Engineer: The target is a NUDIX domain-containing protein from Micrococcaceae: MSIPTLLRESGEVHPPAECQPRAVVAVIVERHGRIALFRRSQSVGHDRGRWHCITGYLESGASPEEQAFVELREETGLTENDLTDFRPGTPLLLVDHRGDPWLVHTFTAVTPRRRLAINDEHDDFRWAAPSKVRRFSNRVAWLDQVLEAAKATPTLGTSS

The starting binder is a nanobody, numbered sequentially along its chain: EVQLVESGGGLVQAGGSLRLSCAASGSIANKLLLRWYRQAPGKQRELVASIYNGGYTEYVDSVKGRFTISRDNAENTLYLQMNSLKPEDTAVYYCWDFSLSRGAKDYWGQGTQVTVSS

Predicted structure:
Amino acid sequence: MSIPTLLRESGEVHPPAECQPRAVVAVIVERHGRIALFRRSQSVGHDRGRWHCITGYLESGASPEEQAFVELREETGLTENDLTDFRPGTPLLLVDHRGDPWLVHTFTAVTPRRRLAINDEHDDFRWAAPSKVRRFSNRVAWLDQVLEAAKATPTLGTSS
Amino acid sequence: EVQLVESGGGLVQAGGSLRLSCAASGSIANKLLLRWYRQAPGKQRELVASIYNGGYTEYVDSVKGRFTISRDNAENTLYLQMNSLKPEDTAVYYCWDFSLSRGAKDYWGQGTQVTVSS
């Protein structure tokens, strides 16, 4: 089962108390100030051939952090011994084409490793400077929102 | 095999302080995420605090401002400094570790009892 195309940030939408959004994790992999972009293979259900970050469903019984570690290992071969930093970003509330809400837990994982062991969900990867990401015109529609959210340290609301 | 041993629990009056320790048998220096959980009688185990390998920390709202999670990589020890303790903090406290390199396994300590009297 693949994550559907997510279209827009619905940050002003407050889901009903009884309706919980589906949850996913999204992980930005960094090396020496560059990010890894992964081209989705033709075997995935959505966004085939488009460039994205590491993503996966939040499985029952896992925390978002545990799921992020699992997706990193499965999709890049990286384990905790291959990372020099791992941190959460700001979560996103996005909608799919049916208007259904999705909660995206964002993370950044920093590695000195240049070579990644991608799995069959992807058919290529590239290290890109953040300023050159928009040159990947065939990128997943919500990638830019993940990039922005992953750079933001999660904060509780502030008021003085 | 990673072993985690909690210590520092005990009986303390409300408003008091305790410092919990979690000694690890192996290196914690490259652990991505370490946590404290607690379980009050008759309740489910709940997350208390998290510390990431880069030093970022998170807390459940009920302890924020009163508890501080920290780590000493040289001593392979995770800490929880608990100040301004309340009776509702009474629980068994557990440290938690996770390893992808060992098959995506959770590791738990045996727990240490904290009892806060009024």

How does it sit?

Analyst: It has no dependable pose. All structures and binding effects here are computed rather than measured, and may be mistaken.

Engineer: Does N53M, in CDR2, make it bind better?

Analyst: Yes, predicted binding goes up, making this the working design. Met53 rests against target Leu83, Thr84 and Asp85, so its longer, nonpolar side chain may help anchor the loop.

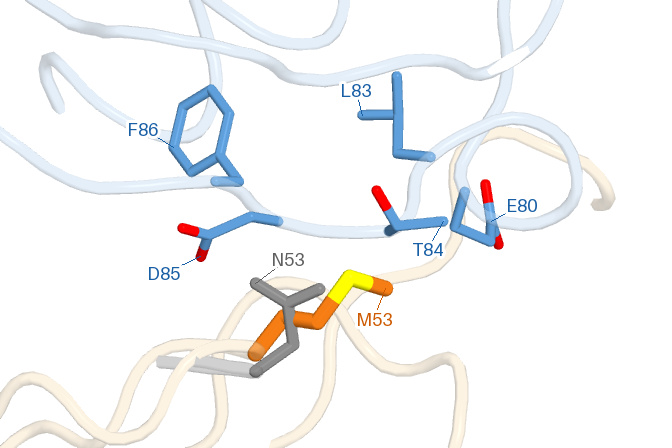
N53M beside target Leu83, Thr84 and Asp85, with the old side chain gray, the new orange and target residues blue. Here and below, any dashes link polar atoms that lie close in one sampled model; the description keeps to bonds found in a majority of the models.

Engineer: Binder Tyr52 hydrogen-bonds to target Glu65 and lies against Phe86 and Pro88. How would Y52V shift binding?

Analyst: It is predicted to weaken. Valine only grazes those residues, probably because it lacks tyrosine's reach and hydroxyl.

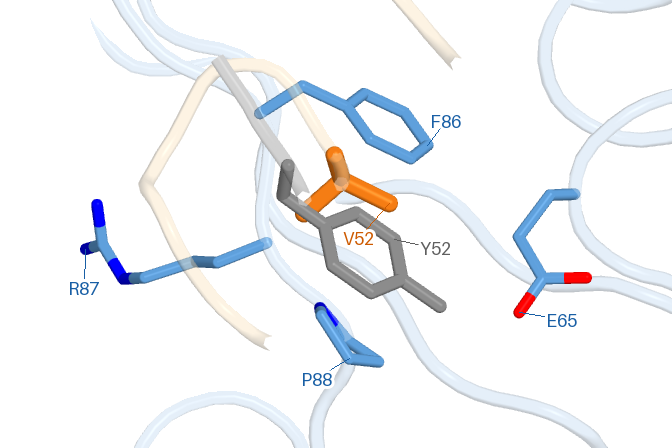
Y52V beside target Glu65, Phe86 and Pro88.

Engineer: In CDR1, Leu32 touches target Phe69, Glu80, Leu83 and Phe86, while Leu33 touches Glu65 and Phe69. Does swapping in L32K and L33K change the hold?

Analyst: Yes, the modelled hold is far poorer, with no reliable pose. Burying charge against this largely oily patch is probably costly, though neither swap is isolated.

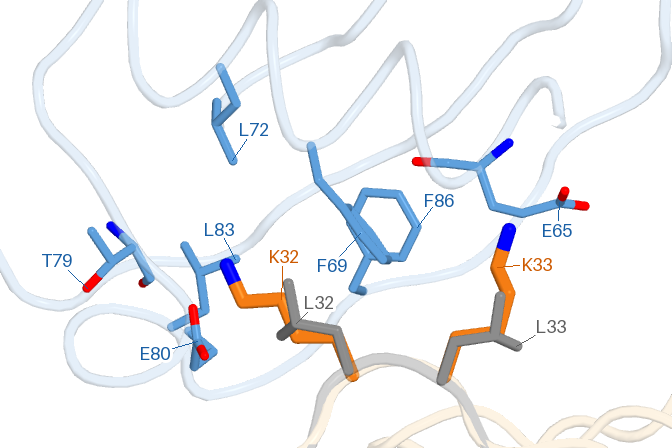
L32K and L33K overlaid on the earlier pose, near target Phe69, Leu83 and Phe86.

Engineer: CDR3's Leu100 contacts target Phe69, Val70, Arg73 and Thr79, with backbone hydrogen bonds to Arg73 and Glu80. Does L100Y hold as well?

Analyst: No, it is predicted to hold far less well, without a settled pose. The ring may be too bulky there.

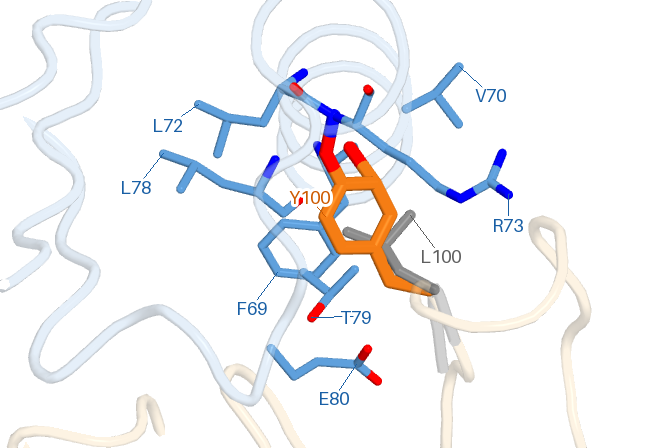
L100Y among target Phe69, Arg73 and Thr79.

Engineer: Binder Phe98 lies against target Glu66 and Phe69. Would F98W mature affinity?

Analyst: No, computed affinity erodes. Tryptophan keeps those partners but may crowd its neighbours: binder Leu33 and Trp96 lose packing, and Ser99 loses its hydrogen bond to target Glu80.

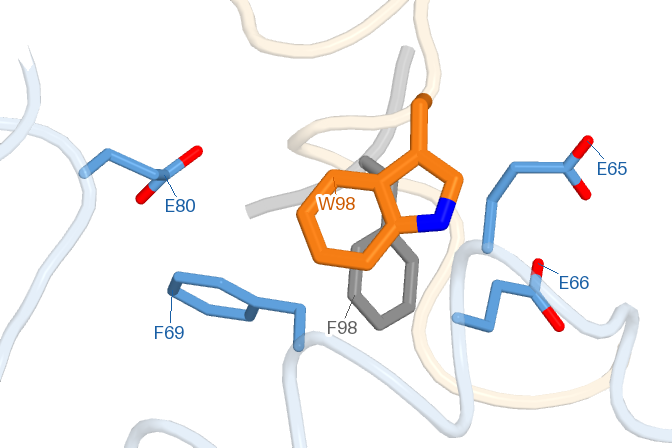
F98W beside target Glu66 and Phe69.

Engineer: CDR3's Gly103 brushes target Arg73. What does G103A do to the complex?

Analyst: It strengthens it in the prediction, and is carried forward. Ala103 makes no lasting contact, but the pose shifts: binder Phe98 reaches target Glu65, while binder Leu32 and Leu33 lose some packing. The contacts don't explain the gain.

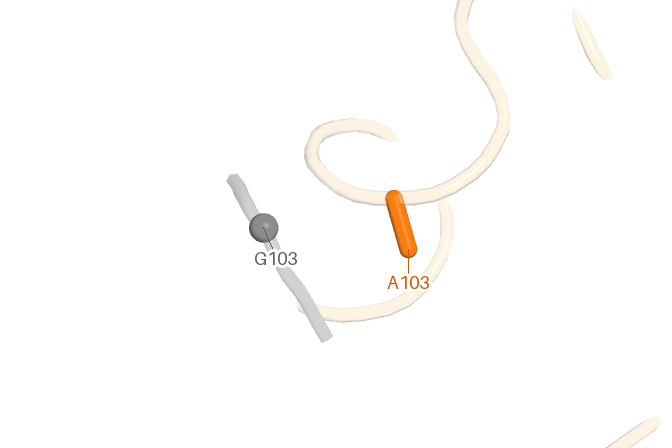
G103A, with the old binder overlaid on the new pose and no target residue close enough to draw.

Engineer: CDR1's Arg35 forms a salt bridge with target Glu65. Does R35F improve binding?

Analyst: No, predicted binding is far worse, and the pose becomes uncertain. Losing the charge pair is the likely cause.

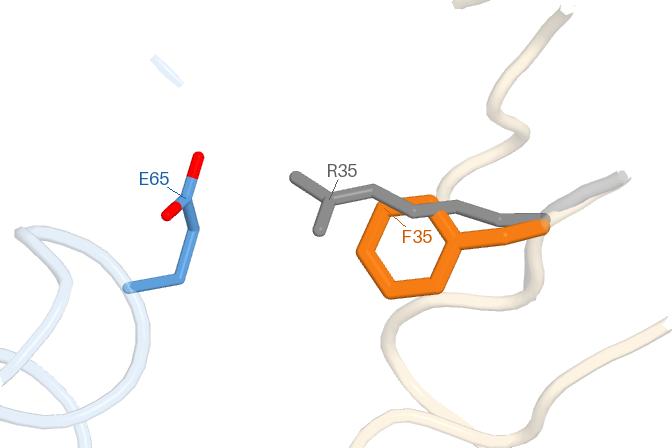
R35F overlaid on the earlier pose, near target Glu65.

Engineer: In the working design, CDR3's Leu100 and Asp106 now lack steady target contacts. How would L100I with D106R shift binding?

Analyst: It is expected to strengthen, and both swaps stay. In a shifted pose, Ile100 nestles against target Phe69, Arg73 and Thr79, its backbone hydrogen-bonding to Arg73 and Glu80. Binder Arg106 forms a salt bridge with target Glu66 and a hydrogen bond to Gly61's backbone. Positive charge plausibly suits this acidic spot, but the credit can't be divided.

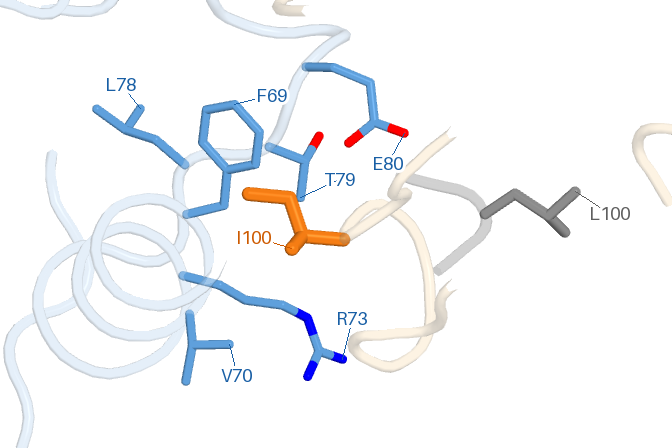
L100I near target Phe69, Arg73 and Thr79, with the old binder overlaid on the new pose.

Engineer: Binder Met53 touches target Thr84 and Asp85, while CDR3's Lys105 has no regular partner. Does a candidate with M53N and K105Q hold differently?

Analyst: Yes, it loses much of its predicted hold and has no clear pose. Either swap could be responsible.

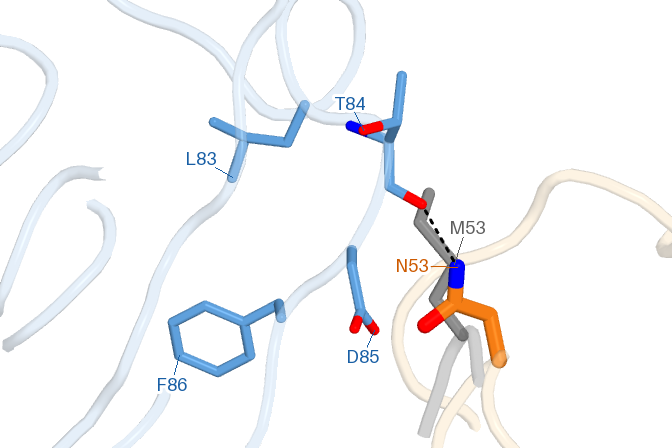
M53N beside target Thr84 and Asp85.

Engineer: Does M53N alone, at that same contact, hold as well as the working design?

Analyst: No, the modelled hold is again far weaker and the pose unresolved. This design seems to depend on methionine's packing.

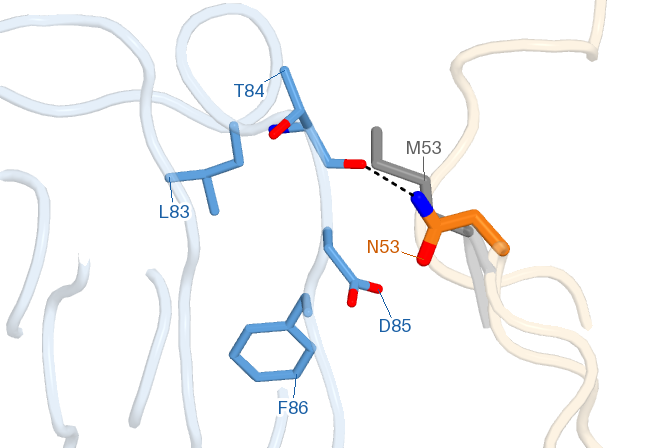
M53N alongside target Leu83 through Phe86.

Engineer: CDR2's Gly54 skims target Asp85. Would G54S count as affinity-maturing?

Analyst: No, predicted affinity drops steeply, with no dependable pose. That faint contact explains little, though the loop may need glycine's flexibility in this design.

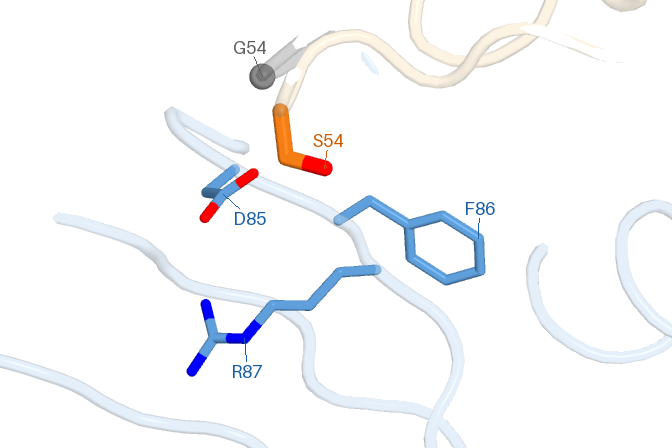
G54S near target Asp85, Phe86 and Arg87.

Engineer: What do M53N and G54S together, beside target Thr84 and Asp85, do to the complex?

Analyst: They greatly weaken it in the prediction. No pose stands out, so neither swap appears to rescue the other.

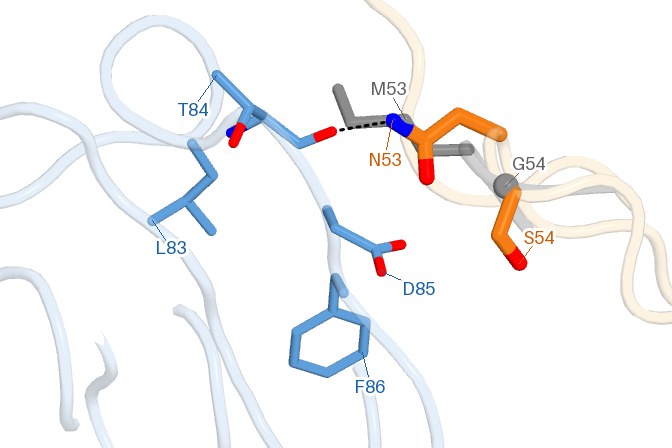
M53N and G54S alongside target Leu83 through Phe86.

Engineer: Binder Phe98 now touches target Glu66, Phe69 and Val70. Does F98V bind better?

Analyst: No, computed binding is far worse. Valine reaches only Glu66, and binder Arg35 and Trp96 lose hydrogen bonds. Since tryptophan also fell short, phenylalanine's size seems to suit this helix.

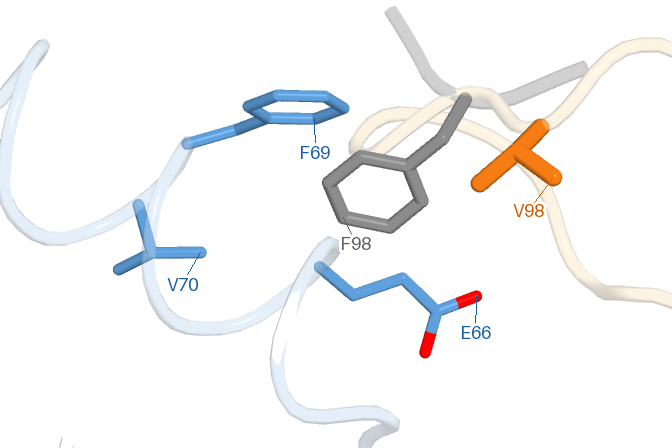
F98V facing target Glu66, Phe69 and Val70.

Engineer: Binder Met53 still meets target Thr84 and Asp85, and CDR3's Ala104 grazes target Val70 and Arg73. How would M53N with A104G shift binding?

Analyst: It is predicted to strengthen, and this becomes the working design. Asn53 hydrogen-bonds to the backbone of target Thr84 and Phe86 and rests on Asp85, while Gly104 just brushes Val70. Because M53N alone did badly, A104G makes the difference, perhaps by letting CDR3 relax so that asparagine can meet the target strand. Its effect without M53N is unknown.

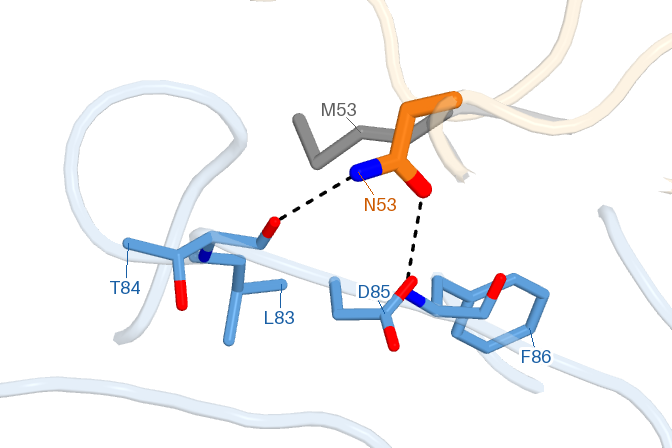
M53N beside target Thr84, Asp85 and Phe86.

Engineer: Binder Gly54 still skims target Asp85, and binder Lys105 remains unpartnered. Does G54S with K105Q hold as well?

Analyst: No, it is expected to hold far less well, and has no reliable pose. The old contacts offer no explanation.

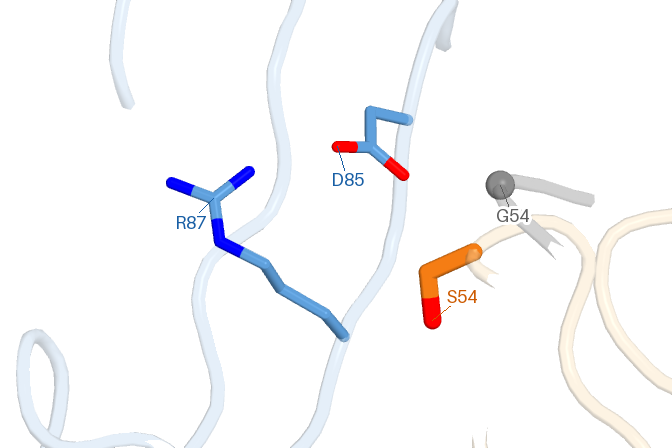
G54S near target Asp85 and Arg87.

Engineer: CDR2's Thr57 makes no lasting target contact. Would T57A mature affinity?

Analyst: No, predicted affinity stays about flat, so threonine remains. Alanine finds no partner either, which probably explains it.

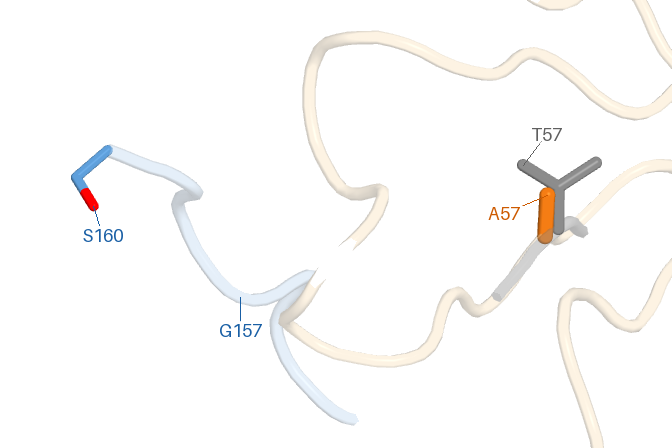
T57A with target Gly157 and Ser160.

Engineer: What does G54S alone, at that light contact with target Asp85, do to the complex now?

Analyst: Nothing notable in the prediction, so glycine stays. Serine also only grazes Asp85. Its tolerance evidently depends on the surrounding design, and the large loss with G54S and K105Q points to K105Q, at least alongside serine.

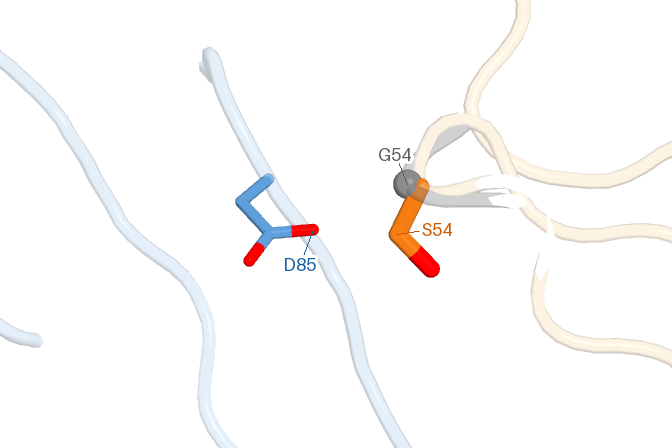
G54S beside target Asp85.

Engineer: Which candidate is best overall?

Analyst: The one carrying L100I, G103A, A104G and D106R, with position 53 back to asparagine. It has a confidently modelled interface and is predicted to bind far better than the start: EVQLVESGGGLVQAGGSLRLSCAASGSIANKLLLRWYRQAPGKQRELVASIYNGGYTEYVDSVKGRFTISRDNAENTLYLQMNSLKPEDTAVYYCWDFSISRAGKRYWGQGTQVTVSS

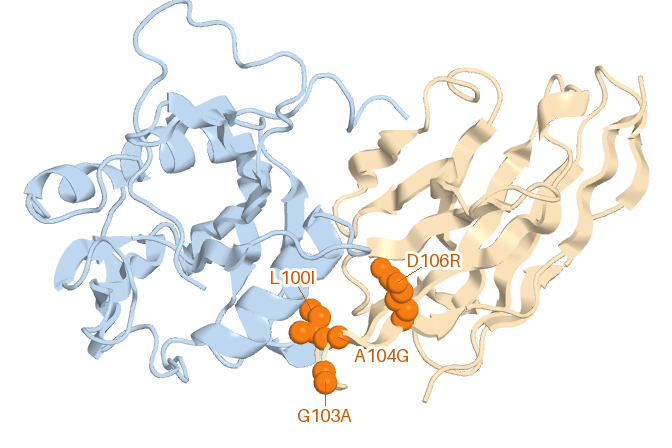
The whole final complex, target pale blue and binder pale orange, with side chains that differ from the start as orange spheres.

Engineer: What does this target want from a binder?

Analyst: The predictions favor nonpolar side chains around target Phe69, supplied by binder Leu32, Leu33, Phe98 and Ile100. They favor positive or hydrogen-bonding partners for the nearby acids: binder Arg35 and Tyr52 for target Glu65, Trp96 and Arg106 for Glu66, and Ser99 and Ser101 for Glu80. Along the target strand, they favor binder Asn53 when Gly104 accompanies it, and methionine otherwise. Binder Ala103 and probably Lys105 are worth keeping despite lacking steady contacts.

They disfavor lysines at binder positions 32 and 33 together, phenylalanine at 35, valine at 52, a larger or smaller residue at 98, and tyrosine at 100. At 54, glycine is the safer choice.